# Designing a minibinder for a diguanylate cyclase phosphodiesterase domain

The target comes from a diguanylate cyclase phosphodiesterase domain-containing protein of Companilactobacillus.

Target sequence: MSLQNIKEFSLLLHQYNIALVIDDVGTGSNTFDNIKFLLPYVDKIKLAMQNLRMENRAEEIPGYIAFWVKQAKKYCLDMVLEGVEDSNDQVLAEKFGIDLQQGYLYGKPSMV

Starting binder: MSERLRRLRAIVEELLAAAEARKIFEPIDVPFRGRPITRSYRRGPLELDMRLDGDRPRYSLSIA

The predicted pose of the binder on its target:
């Protein structure tokens, strides 16, 4: 996605009062180097702890959170911590002051 | 306005209309201490989330 395209998309979404979010930051193709130029134009980032667990890198989770908390402060981004599975994950989220959480601990997706 | 922007606008309006009609594909309730419930509506690579701020809905669109 080009810089001009993300800027235009952000402006469009804001006309509808919709926040723009980058998912799975720091994993897969959404490495910091790949997305850093987009960060001034987005509103939120989602951190995907489950992706690190799937790669057998769970021990990296505290550092992963700390890095992206620093980036969120730098770019004035809101954060969502995804993959919260137990109370240890909740403690970690509270340690870093992350207000929005998503994961199995809080229930499965359901139709309403 | 470019044709790409026109198509994006049509998609955004379709997603909002689906959310308003409560045509929820995969809703997610995410309870957290004193925070509003987050609900998801997913279509292809796009996920529209709704969070209540009091009685006011707030929407966000995620790109995977």
């Amino acid at each position: 996605m080009s810089l001009q395209n993300i800027k235009e998309f952000s402006l469009l979404l804001h006309q509808y009062n919709i926040a723009l979010v980058i998912d799975d930051v720091g994993t897969g193709s959404n490495t910091f180097d790949n997305i850093k130029f987009l960060l001034p134009y987005v509103d939120k980032i989602k951190l995907a702890m489950q992706n690190l667990r799937m790669e057998n890198r769970a021990e990296e989770i505290p550092g992963y959170i700390a890095f992206w908390v620093k980036q969120a402060k730098k770019y004035c981004l809101d954060m969502v911590l995804e993959g919260v599975e137990d109370s240890n994950d909740q403690v970690l989220a509270e340690k870093f002051g992350i207000d929005l959480q998503q994961g199995y601990l809080y229930g499965k997706p359901s139709m309403v | 306005m470019s044709e790409r922007l026109r198509r994006l606008r049509a998609i955004v309006e379709e997603l909002l209309a689906a959310a308003e009609a409560r045509k929820i594909f995969e809703p997610i309730d995410v309870p957290f201490r004193g925070r509003p419930i987050t609900r998801s509506y997913r279509r292809g690579p796009l996920e529209l989330d709704m969070r209540l701020d009091g009685d006011r809905p707030r929407y966000s669109l995620s790109i995977a």

All structures and outcomes here are computer predictions, and none was measured in a laboratory.

## The strands and the helix

Q: What do the binder replacements T38V, in the first strand, and R56P, in the third, do to the starting design?

A: The modelled interaction gets weaker. Neither position holds a lasting contact with the target before or after, so the contacts offer no explanation. Proline lacks a backbone NH and might disturb the strand, but its effect cannot be separated from the valine's. The starting design remains the parent sequence.

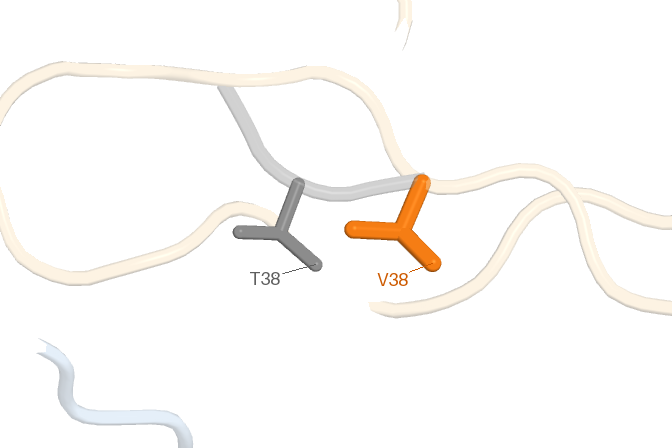
The binder's T38V has no target residue near enough to draw; close-ups show old side chains in gray, new ones in orange and target residues in blue. These views use one predicted model apiece and draw its polar contacts as dashes; a bond that most other predictions lack is treated as absent in the text.

Q: What if T38V comes instead with R4E in the binder's helix and L61I in its third strand?

A: This mutant has a stronger modelled interaction. Binder I61 keeps leucine's backbone hydrogen bonds to target A19 and V21 and its packing against F9 and L13, and also reaches I18. Isoleucine favors strands and plausibly suits this hydrophobic patch. Binder E4 still hydrogen-bonds to target N5, though without arginine's packing, and V38 makes no consistent contact.

The binder shifts, bringing its L5 and V12 against target F9 while V12 leaves target Y16. No single replacement can take the credit, and all three enter the parent sequence.

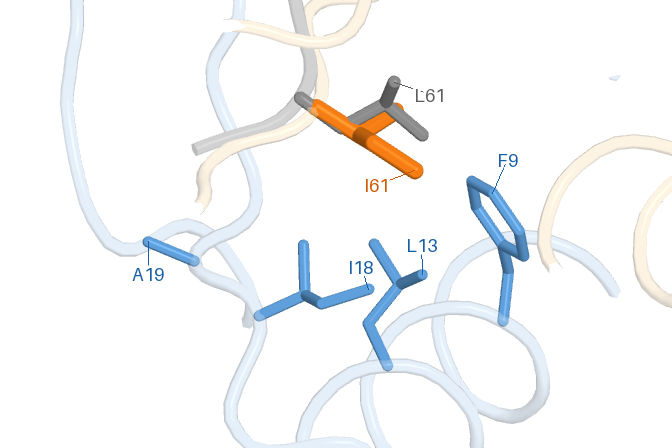
The binder's L61I is shown with target F9, L13, I18 and A19.

Q: How does the binder fare with D29T and R35H in its long loop and I63N in its third strand?

A: The modelled interaction becomes far weaker, and the mutant cannot be placed reliably on the target. In the parent sequence, binder I63 rests against target L20 and I22 and pairs its backbone with V21 and D23. Polar asparagine is probably a poor match for those hydrophobic side chains. Histidine is also unlikely to sustain binder R35's salt bridge to target D99, whereas D29 has no regular contact to lose. The mutant is set aside.

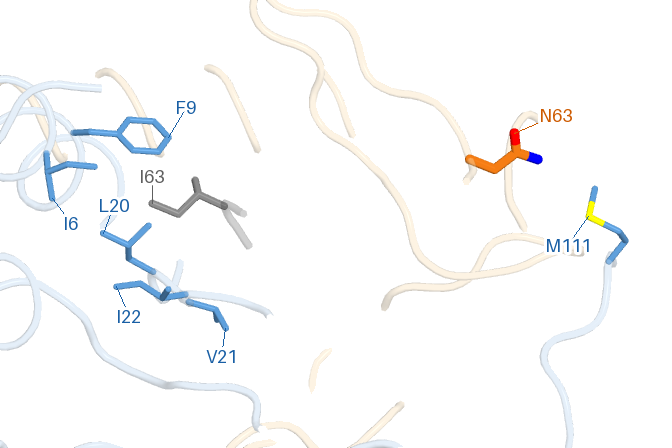
The binder's I63N, overlaid on the parent sequence's pose, is shown with target I6, F9, L20, V21, I22 and M111.

Q: What follows from L16A in the binder's helix and A64I at its C-terminus?

A: The result is a weaker modelled interaction. Binder L16 lies against target Y16 and I18, but the shorter alanine reaches only Y16, which may leave a gap. Binder I64 merely grazes target D23, D24 and N30, polar residues with little to offer it. Elsewhere, the hydrogen bond to target N5 passes from binder E4 to S2, and binder V12 gains target L12. The parent sequence stands.

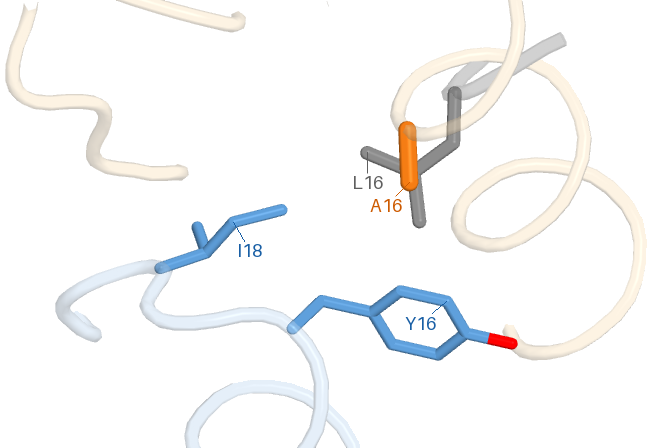
The binder's L16A is shown with target Y16 and I18.

Q: What happens with E13D and L16D, both in the binder's helix?

A: The modelled interaction weakens sharply, leaving no dependable placement for the binder. In the parent sequence, binder E13 hydrogen-bonds to target Y16 and packs against it, while L16 covers target Y16 and I18. Aspartate may be too short for the first role and too polar for the second, and it is a poor helix former. Neither replacement is kept.

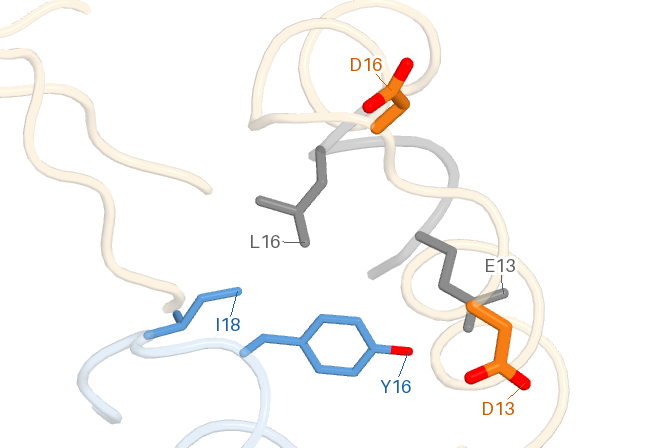
The binder's E13D and L16D, overlaid on the parent sequence's pose, are shown with target Y16 and I18.

## The target's tail and the binder's sheet

Q: How do Y41W and R43K, in the binder's first strand, affect the complex?

A: They strengthen the modelled interaction. Neither old residue holds on to the target, but both new ones pack against its C-terminal V112. Binder L15 joins them there, and binder R42 settles against target P109. Tryptophan's broad ring and the hydrocarbon stretch of lysine may together help cradle the valine. Both replacements pass into the parent sequence.

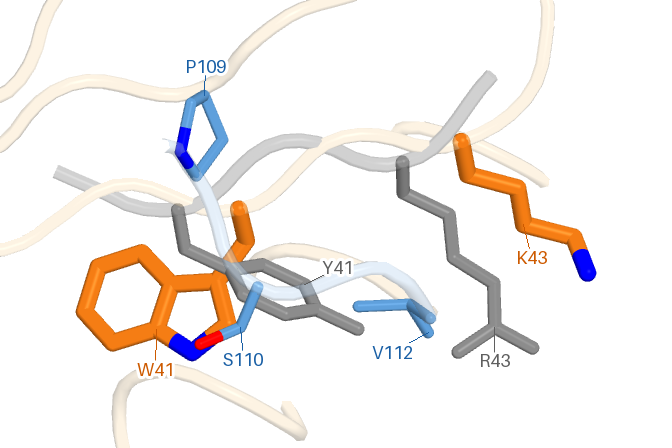
The binder's Y41W and R43K are shown with target P109, S110 and V112.

Q: What about E14K in the binder's helix, L48F in its second strand and I63L in its third?

A: A much weaker modelled interaction results. The binder moves, and L63 retains neither isoleucine's packing against target L20 and I22 nor its backbone bonds to V21 and D23. Binder position 48 trades target I18 for F9, and position 14 loses a faint touch on target V112. The binder's L15 and R42 also lose packing on the tail, and its E4 releases target N5.

Leucine's different branching or phenylalanine's bulk could be responsible, so even hydrophobic swaps deserve care. The mutant is discarded.

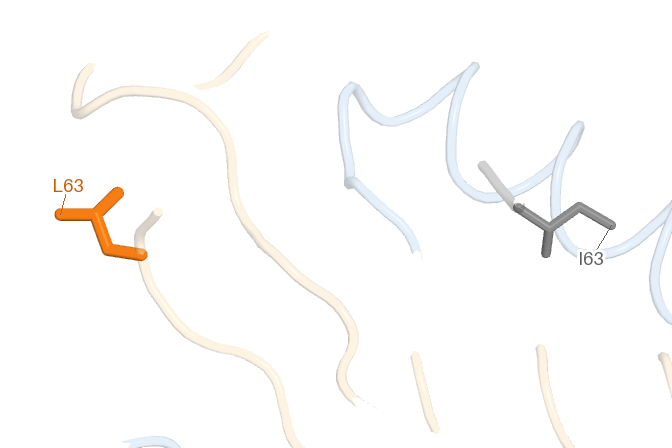
The binder's I63L is shown with the old binder overlaid on the new pose and no target residue near enough to draw.

Q: What comes of S2V near the binder's N-terminus and R42E in its first strand?

A: The modelled interaction is essentially unchanged. Despite the reversed charge, binder E42 still packs against target P109 and M111 and bonds through its backbone to S110 and V112. Charge therefore seems secondary here. Binder V2 loses serine's hydrogen bond to target N5, while binder M1 gains packing on target Q4, N5 and E8. The parent sequence is retained.

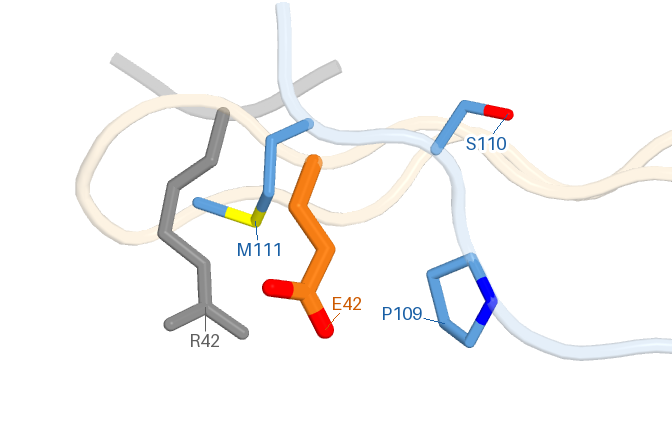
The binder's R42E is shown with target P109, S110 and M111.

Q: How does the binder respond to R35K in the long loop, V38F in the first strand and S62Q in the third?

A: Its modelled interaction stays about level. Binder Q62 hydrogen-bonds to and packs against target D23 and K46, which serine only brushes. Binder F38 packs against target L105, and K35, like arginine here, only skims target L100 and Q101. Added contacts need not bring a predicted gain, perhaps because holding a flexible polar side chain in place has a cost. None of the three is carried forward.

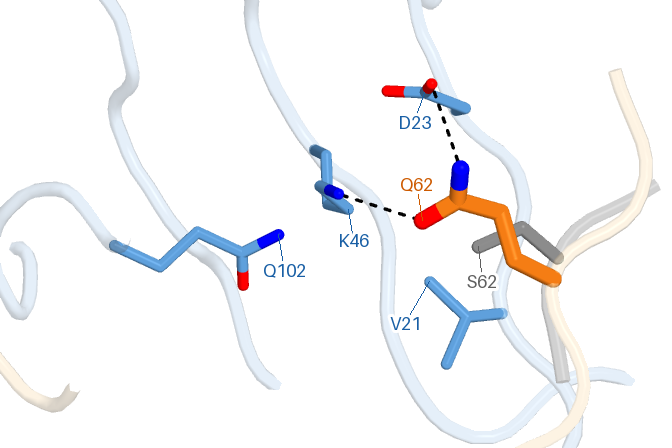
The binder's S62Q is shown with target V21, D23, K46 and Q102.

## The helix face and the long loop

Q: What is the effect of L5T and V12T in the binder's helix?

A: The modelled interaction is far weaker, with no trustworthy arrangement of the two chains. In the parent sequence, binder L5 packs against target E8 and F9, and V12 against target F9, L13 and Y16. Threonine resembles valine in shape but swaps a methyl for a hydroxyl. Two hydroxyls probably fit badly on this largely hydrophobic face, and the mutant goes no further.

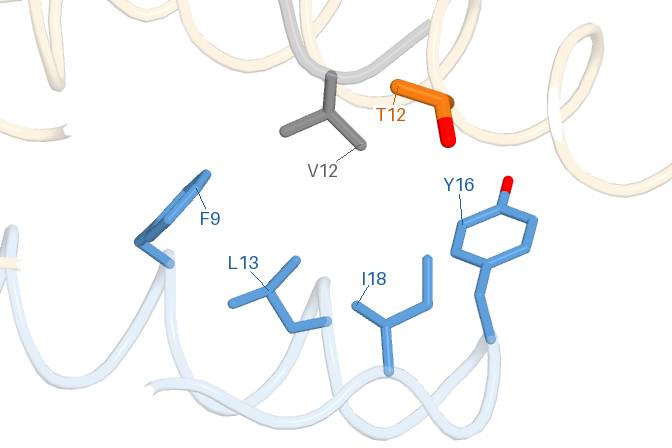
The binder's V12T is shown with target F9, L13, Y16 and I18.

Q: Where do R33H in the binder's long loop and S40Q and K43V in its first strand lead?

A: They lead to a greatly weakened modelled interaction. Binder position 33 gives up its salt bridge to target E94, and the histidine bonds to target Q101 and Y106 instead. Binder Q40 loses serine's packing on target Y104 and P109 and its backbone bond to S110. Binder V43, W41 and L15 all lose target V112.

In the shifted complex, binder D29 takes up target S110 and V112, but this apparently does not make up for the lost grip. The parent sequence stays.

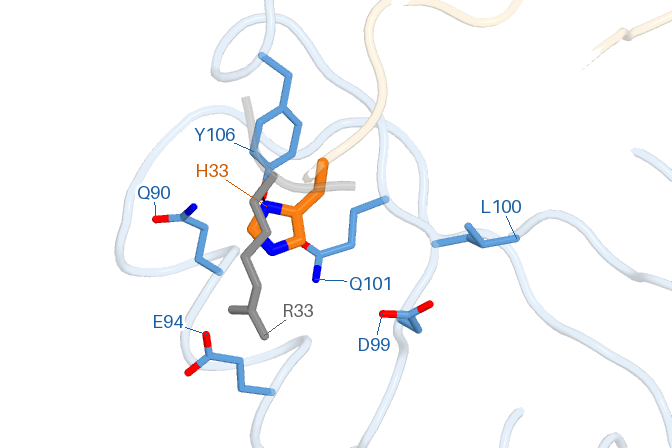
The binder's R33H is shown with target Q90, E94, D99, L100, Q101 and Y106.

Q: What if E4R restores the helix's original arginine, alongside V38L in the binder's first strand?

A: The modelled interaction weakens. Binder E4 packs against target M1 and hydrogen-bonds to N5, whereas arginine hardly reaches N5. Binder L38 loses valine's light contact with target L105 and Y106, and binder R42 lets go of target P109, S110 and M111. This fits a preference for glutamate at position 4, although the leucine could equally be unsettling the strand. Neither replacement is adopted.

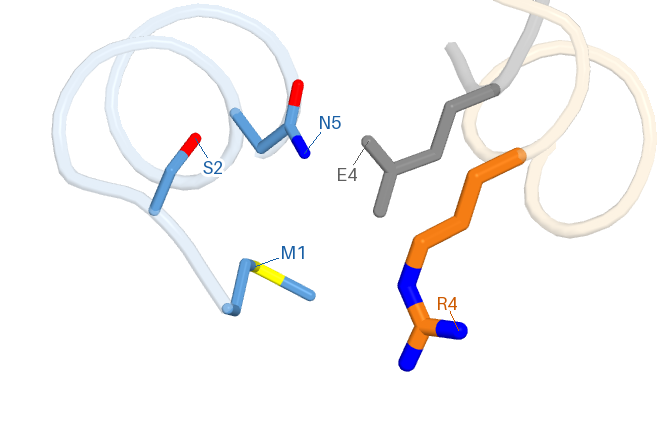
The binder's E4R is shown with target M1, S2 and N5.

Q: How do V12A and E13D in the binder's helix play out?

A: Together they make the modelled interaction much weaker. Binder position 12 loses target F9, L13 and Y16, and position 13 loses its hydrogen bond and packing with Y16. Binder L16 also comes off target Y16, and binder K43 off target V112. Both new side chains are shorter, suggesting that reach matters here as well as chemistry. The parent sequence is left as it is.

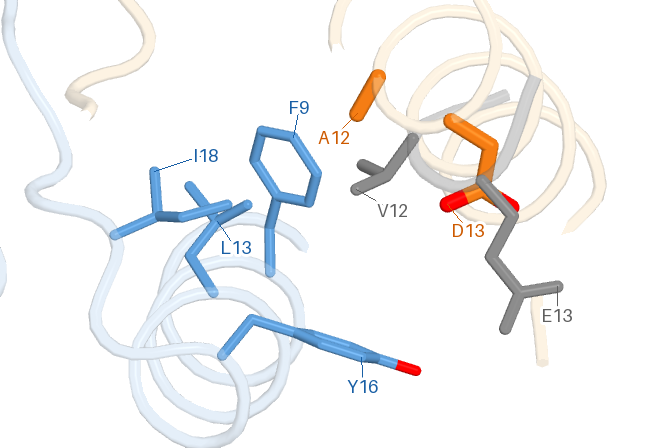
The binder's V12A and E13D are shown with target F9, L13, Y16 and I18.

## The strand edges and the helix rim

Q: What do V38K and R42S in the binder's first strand do with S62F in its third?

A: The modelled interaction gets weaker. Binder F62 gains packing on target V21 and D23, but the binder shifts and K38 has no stable contact. Binder S42 loses all of arginine's contacts with target P109 through V112, and binder S40 and L15 lose their hold on the tail too. Since glutamate is tolerated at position 42, serine may simply be too short, though either companion replacement could cause the shift. The mutant is dropped.

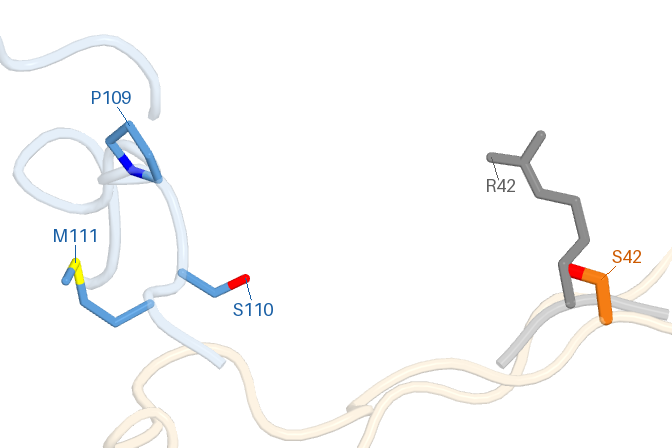
The binder's R42S is shown with target P109, S110 and M111.

Q: What happens with E20R in the binder's helix and A64S at its C-terminus?

A: The modelled interaction grows stronger, for reasons the contacts leave unclear. Binder position 20 has no persistent target contact with either residue. Binder S64 lightly touches target D23 and D24 as well as the N30 that alanine grazes. A small polar residue may suit that spot, or the charge reversal may act indirectly. Both replacements join the parent sequence.

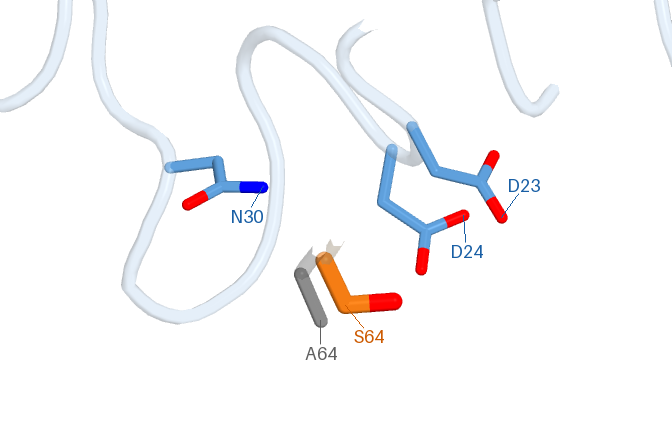
The binder's A64S is shown with target D23, D24 and N30.

Q: How do L16I in the binder's helix and R51G in its second strand turn out?

A: The modelled interaction holds roughly steady. Binder I16 preserves the packing against target Y16 and I18. Glycine removes binder R51's like-charge encounter with target K44, but also its packing on L100, and these effects may cancel. Binder I37 picks up target L100, and binder S62 gains target V21 and D23. The parent sequence is kept.

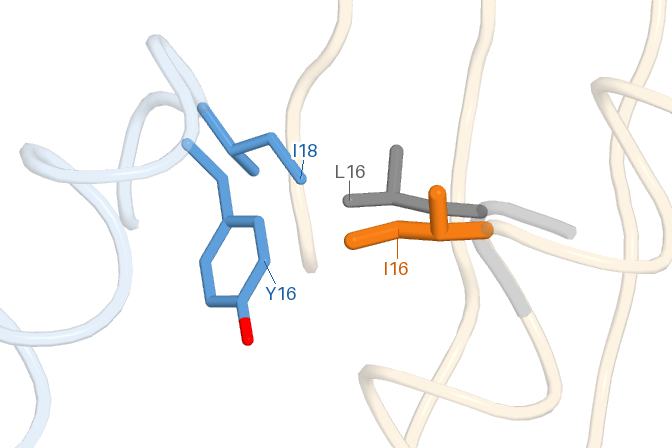
The binder's L16I is shown with target Y16 and I18.

## The whole interface

The best design carries R4E, E20R, T38V, Y41W, R43K, L61I and A64S. Its interface is predicted with confidence, and its modelled interaction is far stronger than the starting binder's.

Final binder: MSEELRRLRAIVEELLAAARARKIFEPIDVPFRGRPIVRSWRKGPLELDMRLDGDRPRYSISIS

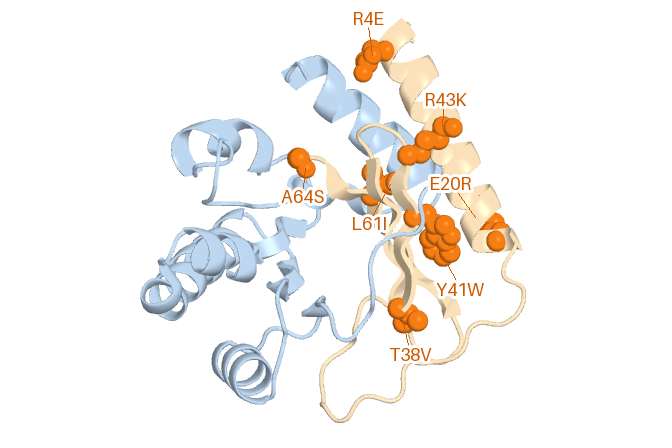
The final complex shows the target in pale blue, the binder in pale orange and the side chains that differ from the start as orange spheres.

Because the replacements come in groups, the preferences at single positions are inferences. The predictions favor a hydrophobic face over target F9, L13, Y16 and I18, supplied by binder L5, L8, V12, I61 and leucine or isoleucine at 16. Beside it, the long polar side chains of binder R9 and E13 hydrogen-bond to target Y16.

They also favor two stretches of backbone pairing. Binder Y59, I61 and I63 run along target A19, V21 and D23, with isoleucine appearing to suit both 61 and 63. Binder S40 and R42 pair with target S110 and V112, and position 42 seems to accept a long side chain of either charge. Binder L15, A18, W41 and K43 surround target V112.

Around these regions, the favored design packs binder I28, F32 and P36 against target Y106. It forms salt bridges from binder R33 to target E94 and from binder E47 and D49 to target K46.

The predictions argue against small or polar residues on the hydrophobic face, shortening binder E13 and replacing binder I63. Above all, they disfavor gaining new contacts at the cost of the paired strands or the hold on the target's tail.